A Helical Minibinder on a Streptomyces DciA Family Protein

The binder covered a largely helical surface of a Streptomyces DciA family protein, where small nonpolar side chains lay around a tryptophan and a glutamine, with charged residues and loops at the margins. All structures and binding outcomes here were predictions, unsupported by any measured affinity.

Target sequence: MTMALSRPDWFDDLDAWWRTALGVEASSHLEPLGVDTEGRLHLRGITVAWAAQATVLSAALTARLNAALPPPAQITGIVVRPAPE

The starting binder, 94 residues long, served as the first lead: MSLAERVARLARRANRALGLSEEEQEALLEYFLRRYDKYFRKFQKRLRKLLESGASDEEIQRRIIKYFRRLRRRVRRAMREGKEEKKKKKKKKK

Here is the predicted structure of the unmutated complex.
Amino acid sequence: MTMALSRPDWFDDLDAWWRTALGVEASSHLEPLGVDTEGRLHLRGITVAWAAQATVLSAALTARLNAALPPPAQITGIVVRPAPE
Amino acid sequence: MSLAERVARLARRANRALGLSEEEQEALLEYFLRRYDKYFRKFQKRLRKLLESGASDEEIQRRIIKYFRRLRRRVRRAMREGKEEKKKKKKKKK
Repeated sequence: MTMALSRPDWFDDLDAWWRTALGVEASSHLEPLGVDTEGRLHLRGITVAWAAQATVLSAALTARLNAALPPPAQITGIVVRPAPE
Repeated sequence: MSLAERVARLARRANRALGLSEEEQEALLEYFLRRYDKYFRKFQKRLRKLLESGASDEEIQRRIIKYFRRLRRRVRRAMREGKEEKKKKKKKKK
């Protein structure tokens, strides 16, 4: 059974947390998809290189995103999904 | 397996070989987000060319390791510079 993704109240305001945490360039090349029932943020890299970057640095990325989220909002980790093709 | 899944798996293997501490990962991410346009673009082009040419898993993994090793060297240099600034702050306090 595929794990369901949801969009918490803070999710859709991407300028407030996503772009703030990552900056204009990275935020336009990584796409947040939703949060699973374990609290992990699922994201997709536009290219394989972006996916590799997010994969290797996923722990640091989690911490940086949590720093940008308003308390008590937080994620427990990152799941990097493959590109569509 | 998709190319993205292959690269993600090779990236996880590369990360294990790199042995990055949590502190190093944080520093690498910070550096990448501020200066990634130069070195990341080169990495992206090289990785795409390797995939298009049918490069082996070993070649792809080595290129990923090379990219992160270069990034780590730059961060280590920046940490030495930060240590120097901390020394100056100590002198000024006294």

1. Changing Phe68 to Leu, in the binder's third helix, was predicted to impair binding severely. The ring had lain against target Gln53, Val56 and Leu57, whereas leucine reached only Val56. Binder Gln25 also left target Leu57, so poorer coverage of this patch may have contributed.

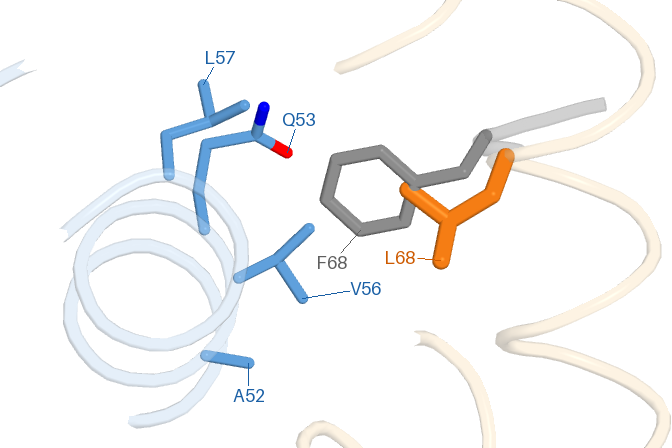
Phe68 to Leu beside target Gln53, Val56 and Leu57, with the old side chain gray, the new one orange and target residues blue. Dashes in these pictures mark polar contacts in a single prediction; the text goes by what most predictions agree on, which may be fewer bonds.

2. With Phe68 to Glu, computed binding went up, and this mutant became the current lead. Glutamate, like leucine, kept only target Val56, and binder Tyr67 lost its hydrogen bond to target Gln53. The contacts did not explain the gain, and lost coverage alone could not account for leucine's result.

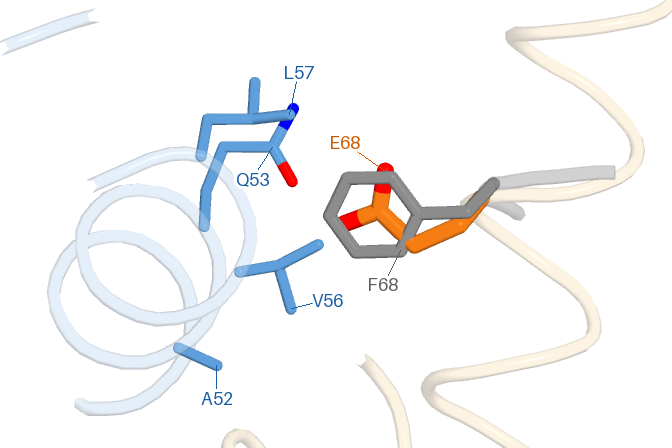
Phe68 to Glu near target Gln53, Val56 and Leu57.

3. Gln25 to Asn, Leu51 to Phe and Tyr67 to Met together left predicted binding far weaker. The original residues had met target Leu57, Val48 and, faintly, Gln53, respectively. The mutant could not be placed reliably on the target, leaving its contacts unknown.

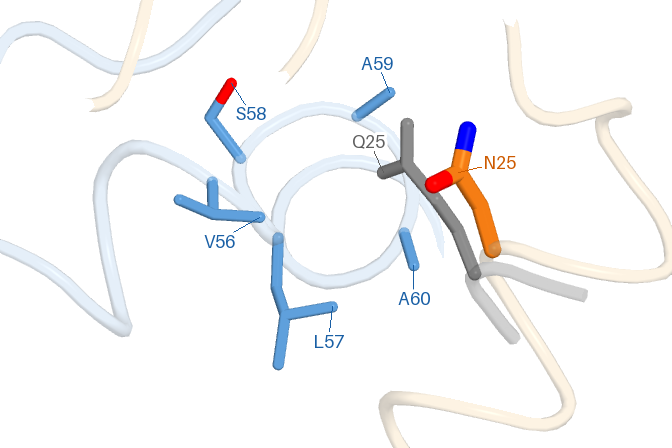
Gln25 to Asn with target Val56 through Ala60.

4. Arg12 to Leu, Phe40 to Leu and Glu68 to Tyr were predicted to diminish binding. Leu12 stayed on target Thr55, Leu40 added target Gln53 to its Ala49 and Trp50 contacts, and Tyr68 hydrogen-bonded to Gln53. Losses elsewhere, including the hydrogen bond from binder Gln44 to target Thr47, may have outweighed these gains.

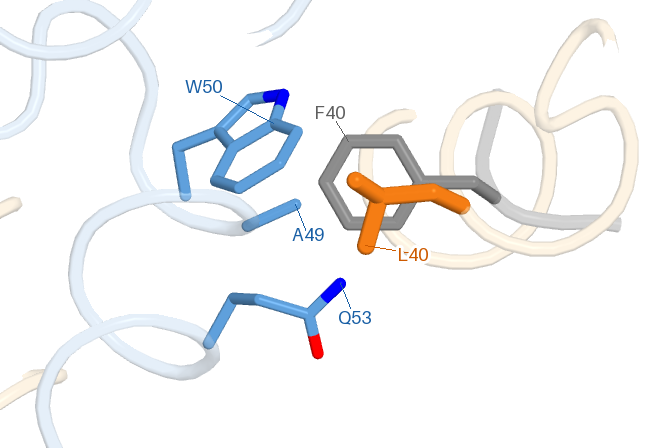
Phe40 to Leu against target Ala49, Trp50 and Gln53.

5. Computed binding went down sharply with Leu28 to Phe, Phe40 to Leu and Glu68 to Arg. These positions had covered target Leu57, the Ala49 and Trp50 pair, and Val56, respectively. No dependable arrangement of the complex emerged, and no edit could be singled out.

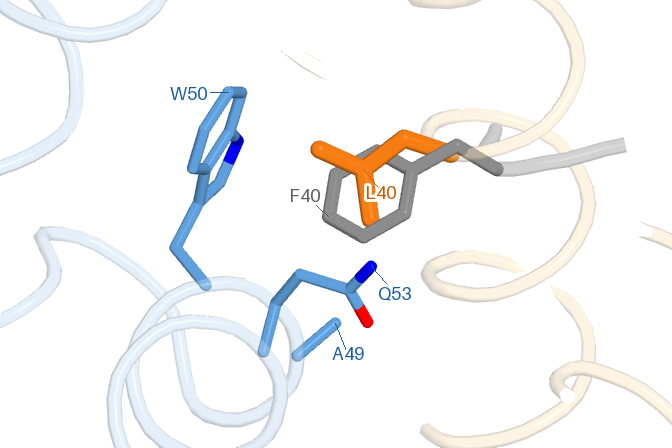
Phe40 to Leu with target Ala49, Trp50 and Gln53.

6. The lone edit Asp37 to Gly was predicted to impair binding. Neither residue touched the target consistently. Glycine favors helix formation poorly, so it may have loosened the second helix, which bore much of the interface.

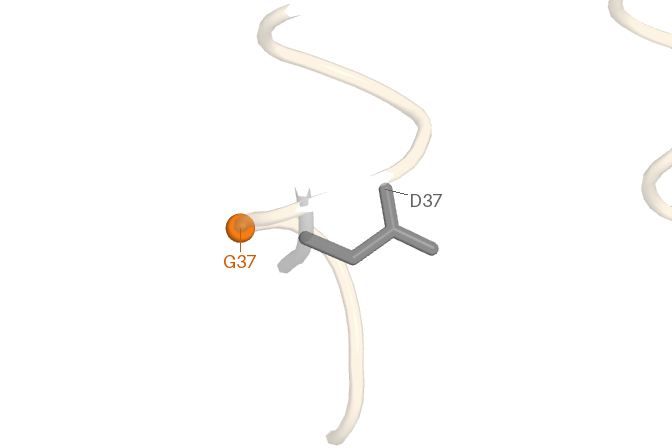
Asp37 to Gly, with no target residue near enough to be drawn.

7. Predicted binding was weaker after Leu33 to Met. Both side chains rested on target Leu22 and Arg64, so the contacts offered no explanation. Branched leucine may have fitted more firmly than flexible methionine.

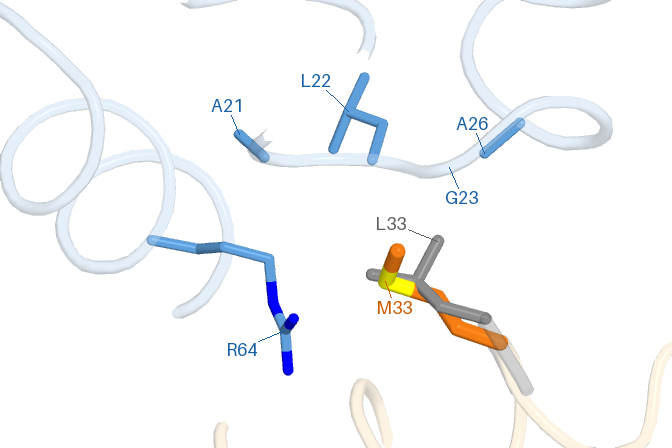
Leu33 to Met near target Leu22, Ala26 and Arg64.

8. When Tyr36 to Lys, Leu47 to Phe and Tyr67 to His were combined, computed binding went down. Lys36 stayed against target Glu25 without forming a salt bridge, and Phe47 kept target Val48 and Ala49. His67 and binder Glu68 gained hydrogen bonds to target Gln53, leaving the decline unexplained.

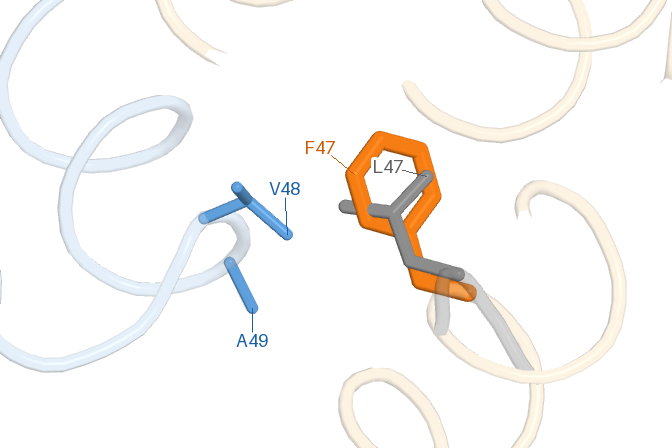
Leu47 to Phe beside target Val48 and Ala49.

9. Val7 to Tyr, in the first helix, was predicted to diminish binding greatly. Tyrosine met target Val48 just as valine had. Its large ring gained no new partner and plausibly crowded a spot suited to a compact side chain.

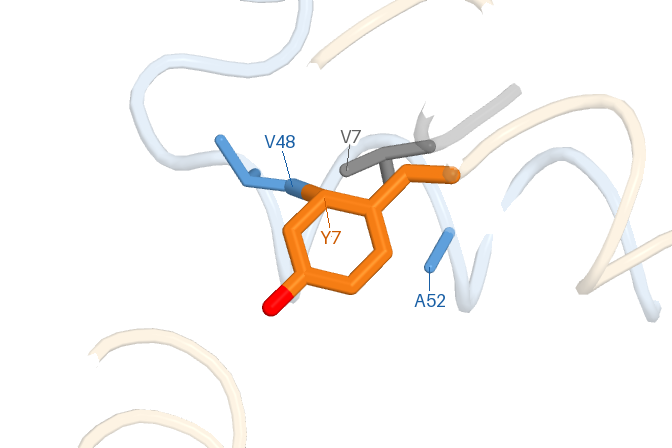
Val7 to Tyr near target Val48 and Ala52.

10. The mutant bearing Leu3 to Ala, Leu18 to Gly and Tyr67 to Phe had much weaker predicted binding. Ala3 newly grazed target Val48, Gly18 gave up a faint touch on target Val56, and Phe67 still brushed target Gln53. Such marginal contacts explained little, although removing the leucines may have weakened the binder's own fold.

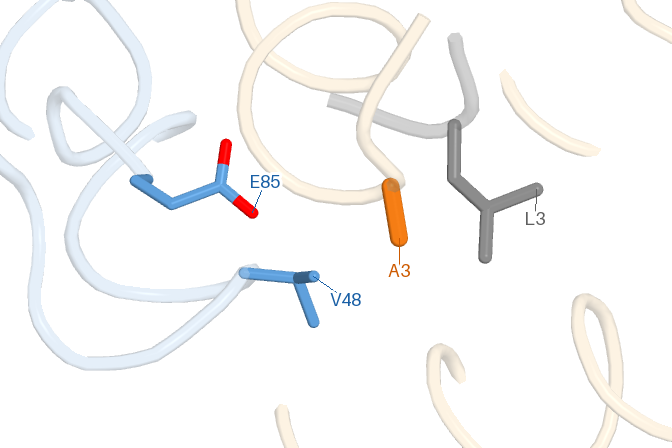
Leu3 to Ala with target Val48 and Glu85.

11. Arg12 to His, Gln44 to Glu and Glu68 to Ser were predicted to impair binding. His12 remained on target Thr55, while Ser68 scarcely reached target Val56. Glu44 kept the hydrogen bond to target Thr47 but lost the one to Trp50, a possible cost of replacing an amide with a carboxylate.

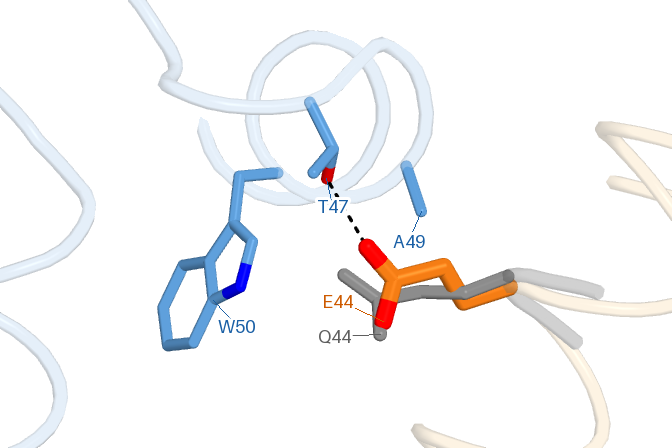
Gln44 to Glu beside target Thr47, Ala49 and Trp50.

12. Computed binding went down with Ser2 to Leu, Leu20 to Arg and Leu28 to Ile. Leu2 lost a slight contact with target Pro82, Arg20 still skimmed target Val56 and Leu57, and Ile28 stayed on Leu57. Binder Gln25 withdrew from Leu57, perhaps leaving that nonpolar residue less sheltered.

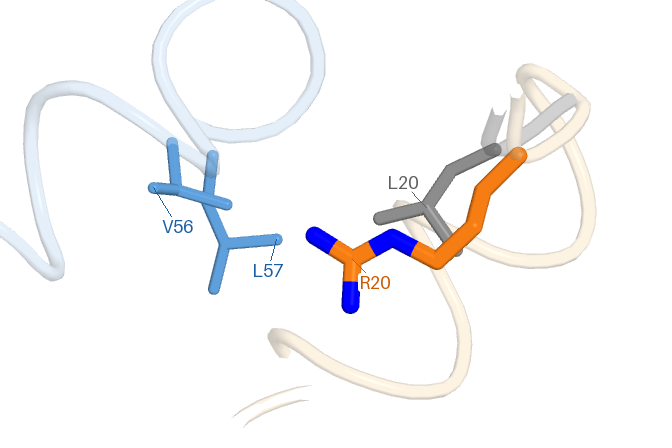
Leu20 to Arg near target Val56 and Leu57.

13. Ala11 to Thr, Phe40 to Ile and Glu68 to Phe were predicted to boost binding, and all passed into the current lead. Thr11 kept target Ala52 and Thr55, while Ile40 and the restored Phe68 both extended to target Gln53. Binder Phe43 gained target Ala52, and binder Gln44 hydrogen-bonded to the target backbone at Ala49. A closer overall fit seemed likely, though mutant 4 had also enclosed Gln53 without benefit.

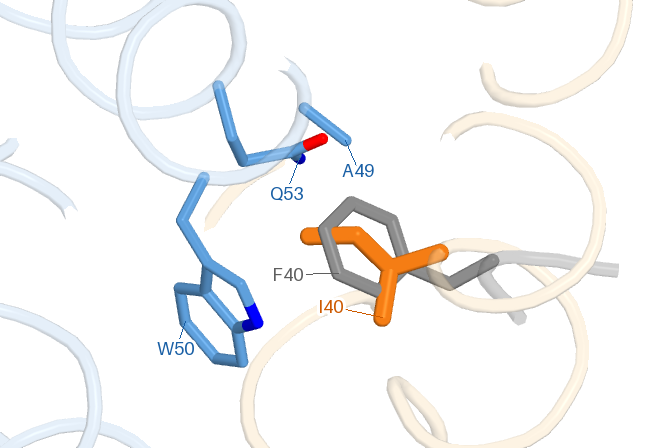
Phe40 to Ile against target Ala49, Trp50 and Gln53.

14. Val7 to Trp made predicted binding far weaker. The indole still touched target Val48, but binder Glu5 came away from target Pro82. Together with the tyrosine result, this suggested too little room for a large ring.

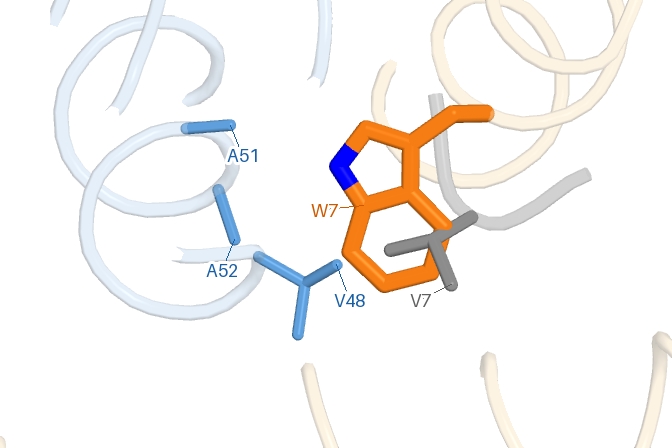
Val7 to Trp near target Val48, Ala51 and Ala52, with the old binder laid onto the new pose.

15. Gln25 to Phe, Phe32 to Trp and Leu33 to Val were predicted to diminish binding markedly. Gln25 had hydrogen-bonded to the target backbone at Ala59 and Ala60, which a phenyl ring cannot do. Phe32 had covered target Trp50 and Gln53, and Leu33 target Arg64. The mutant's position on the target was too uncertain to establish a cause.

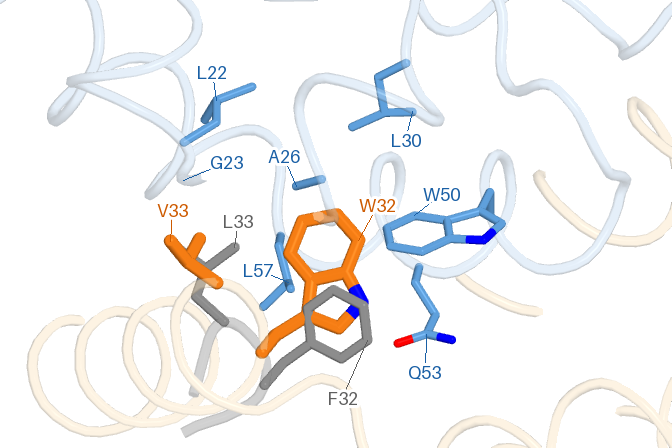
Phe32 to Trp and Leu33 to Val with target Leu22, Trp50, Gln53 and Leu57.

16. With Ala4 to Pro, Leu28 to Met and Tyr36 to Ala, computed binding went up, making this mutant the current lead. Pro4 added target Val48 and Glu85 to the earlier Ala83 contact, and proline is often tolerated at the start of a helix. Met28 kept target Leu57, and Ala36 kept target Glu25 and Trp50 despite its size. Broader packing by Pro4 may have helped, but no edit was tested alone.

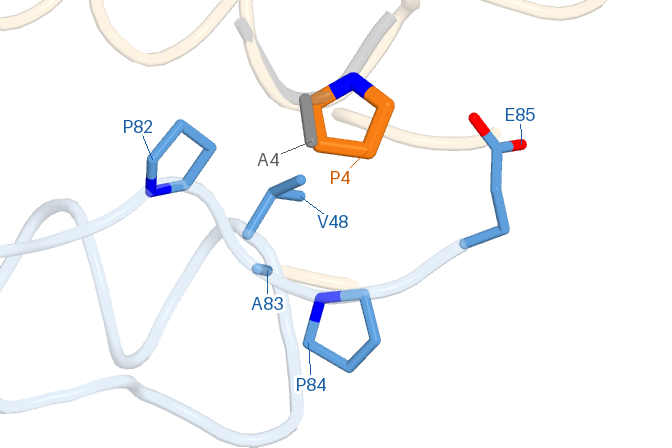
Ala4 to Pro beside target Val48 and Pro82 through Glu85.

17. Glu5 to Pro, Leu20 to Thr and Gln44 to Ile were predicted to impair binding heavily. Pro5 only grazed target Pro82, and Thr20 lost light contact with target Val56 and Leu57. Ile44 still touched target Ala49 but, lacking a polar group, forfeited the hydrogen bonds to Thr47 and the Ala49 backbone, a plausible part of the loss.

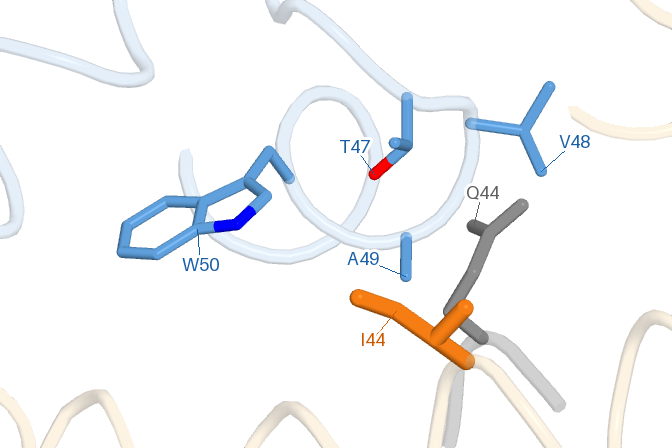
Gln44 to Ile beside target Thr47, Ala49 and Trp50.

Mutant 16 was the best design overall, with a confidently modelled interface and far stronger predicted binding than the start. It carried Ala4 to Pro, Ala11 to Thr, Leu28 to Met, Tyr36 to Ala and Phe40 to Ile, with position 68 back at Phe.

Final sequence: MSLPERVARLTRRANRALGLSEEEQEAMLEYFLRRADKYIRKFQKRLRKLLESGASDEEIQRRIIKYFRRLRRRVRRAMREGKEEKKKKKKKKK

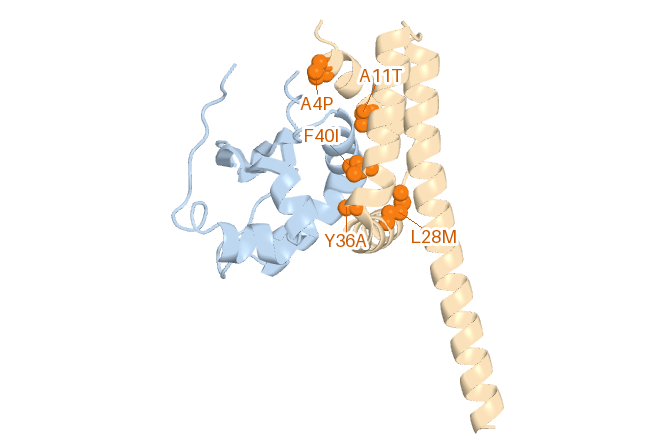
The final complex, with the target pale blue, the binder pale orange and side chains differing from the start as orange spheres.

The predictions favored a mainly nonpolar binding face. Binder Pro4, Val7 and Leu47 surrounded target Val48, while Phe32, Ala36, Ile40, Phe43 and Phe68 covered target Ala49, Trp50, Ala52, Gln53 and Val56. Binder Met28, Leu29 and Leu33 continued across target Leu57, Leu61 and Arg64. Polar anchors completed the site: binder Gln44 at target Thr47 and Ala49, Gln25 at the Ala59 backbone, Tyr67 at Gln53, and Glu30 in a salt bridge with Arg64. Most of these preferences rested on modelled contacts or combined edits. Single edits argued most directly for a compact residue at binder position 7 and leucine at 33, and against large rings at 7, methionine at 33, glycine at 37 and leucine at 68, where glutamate and phenylalanine both fared better.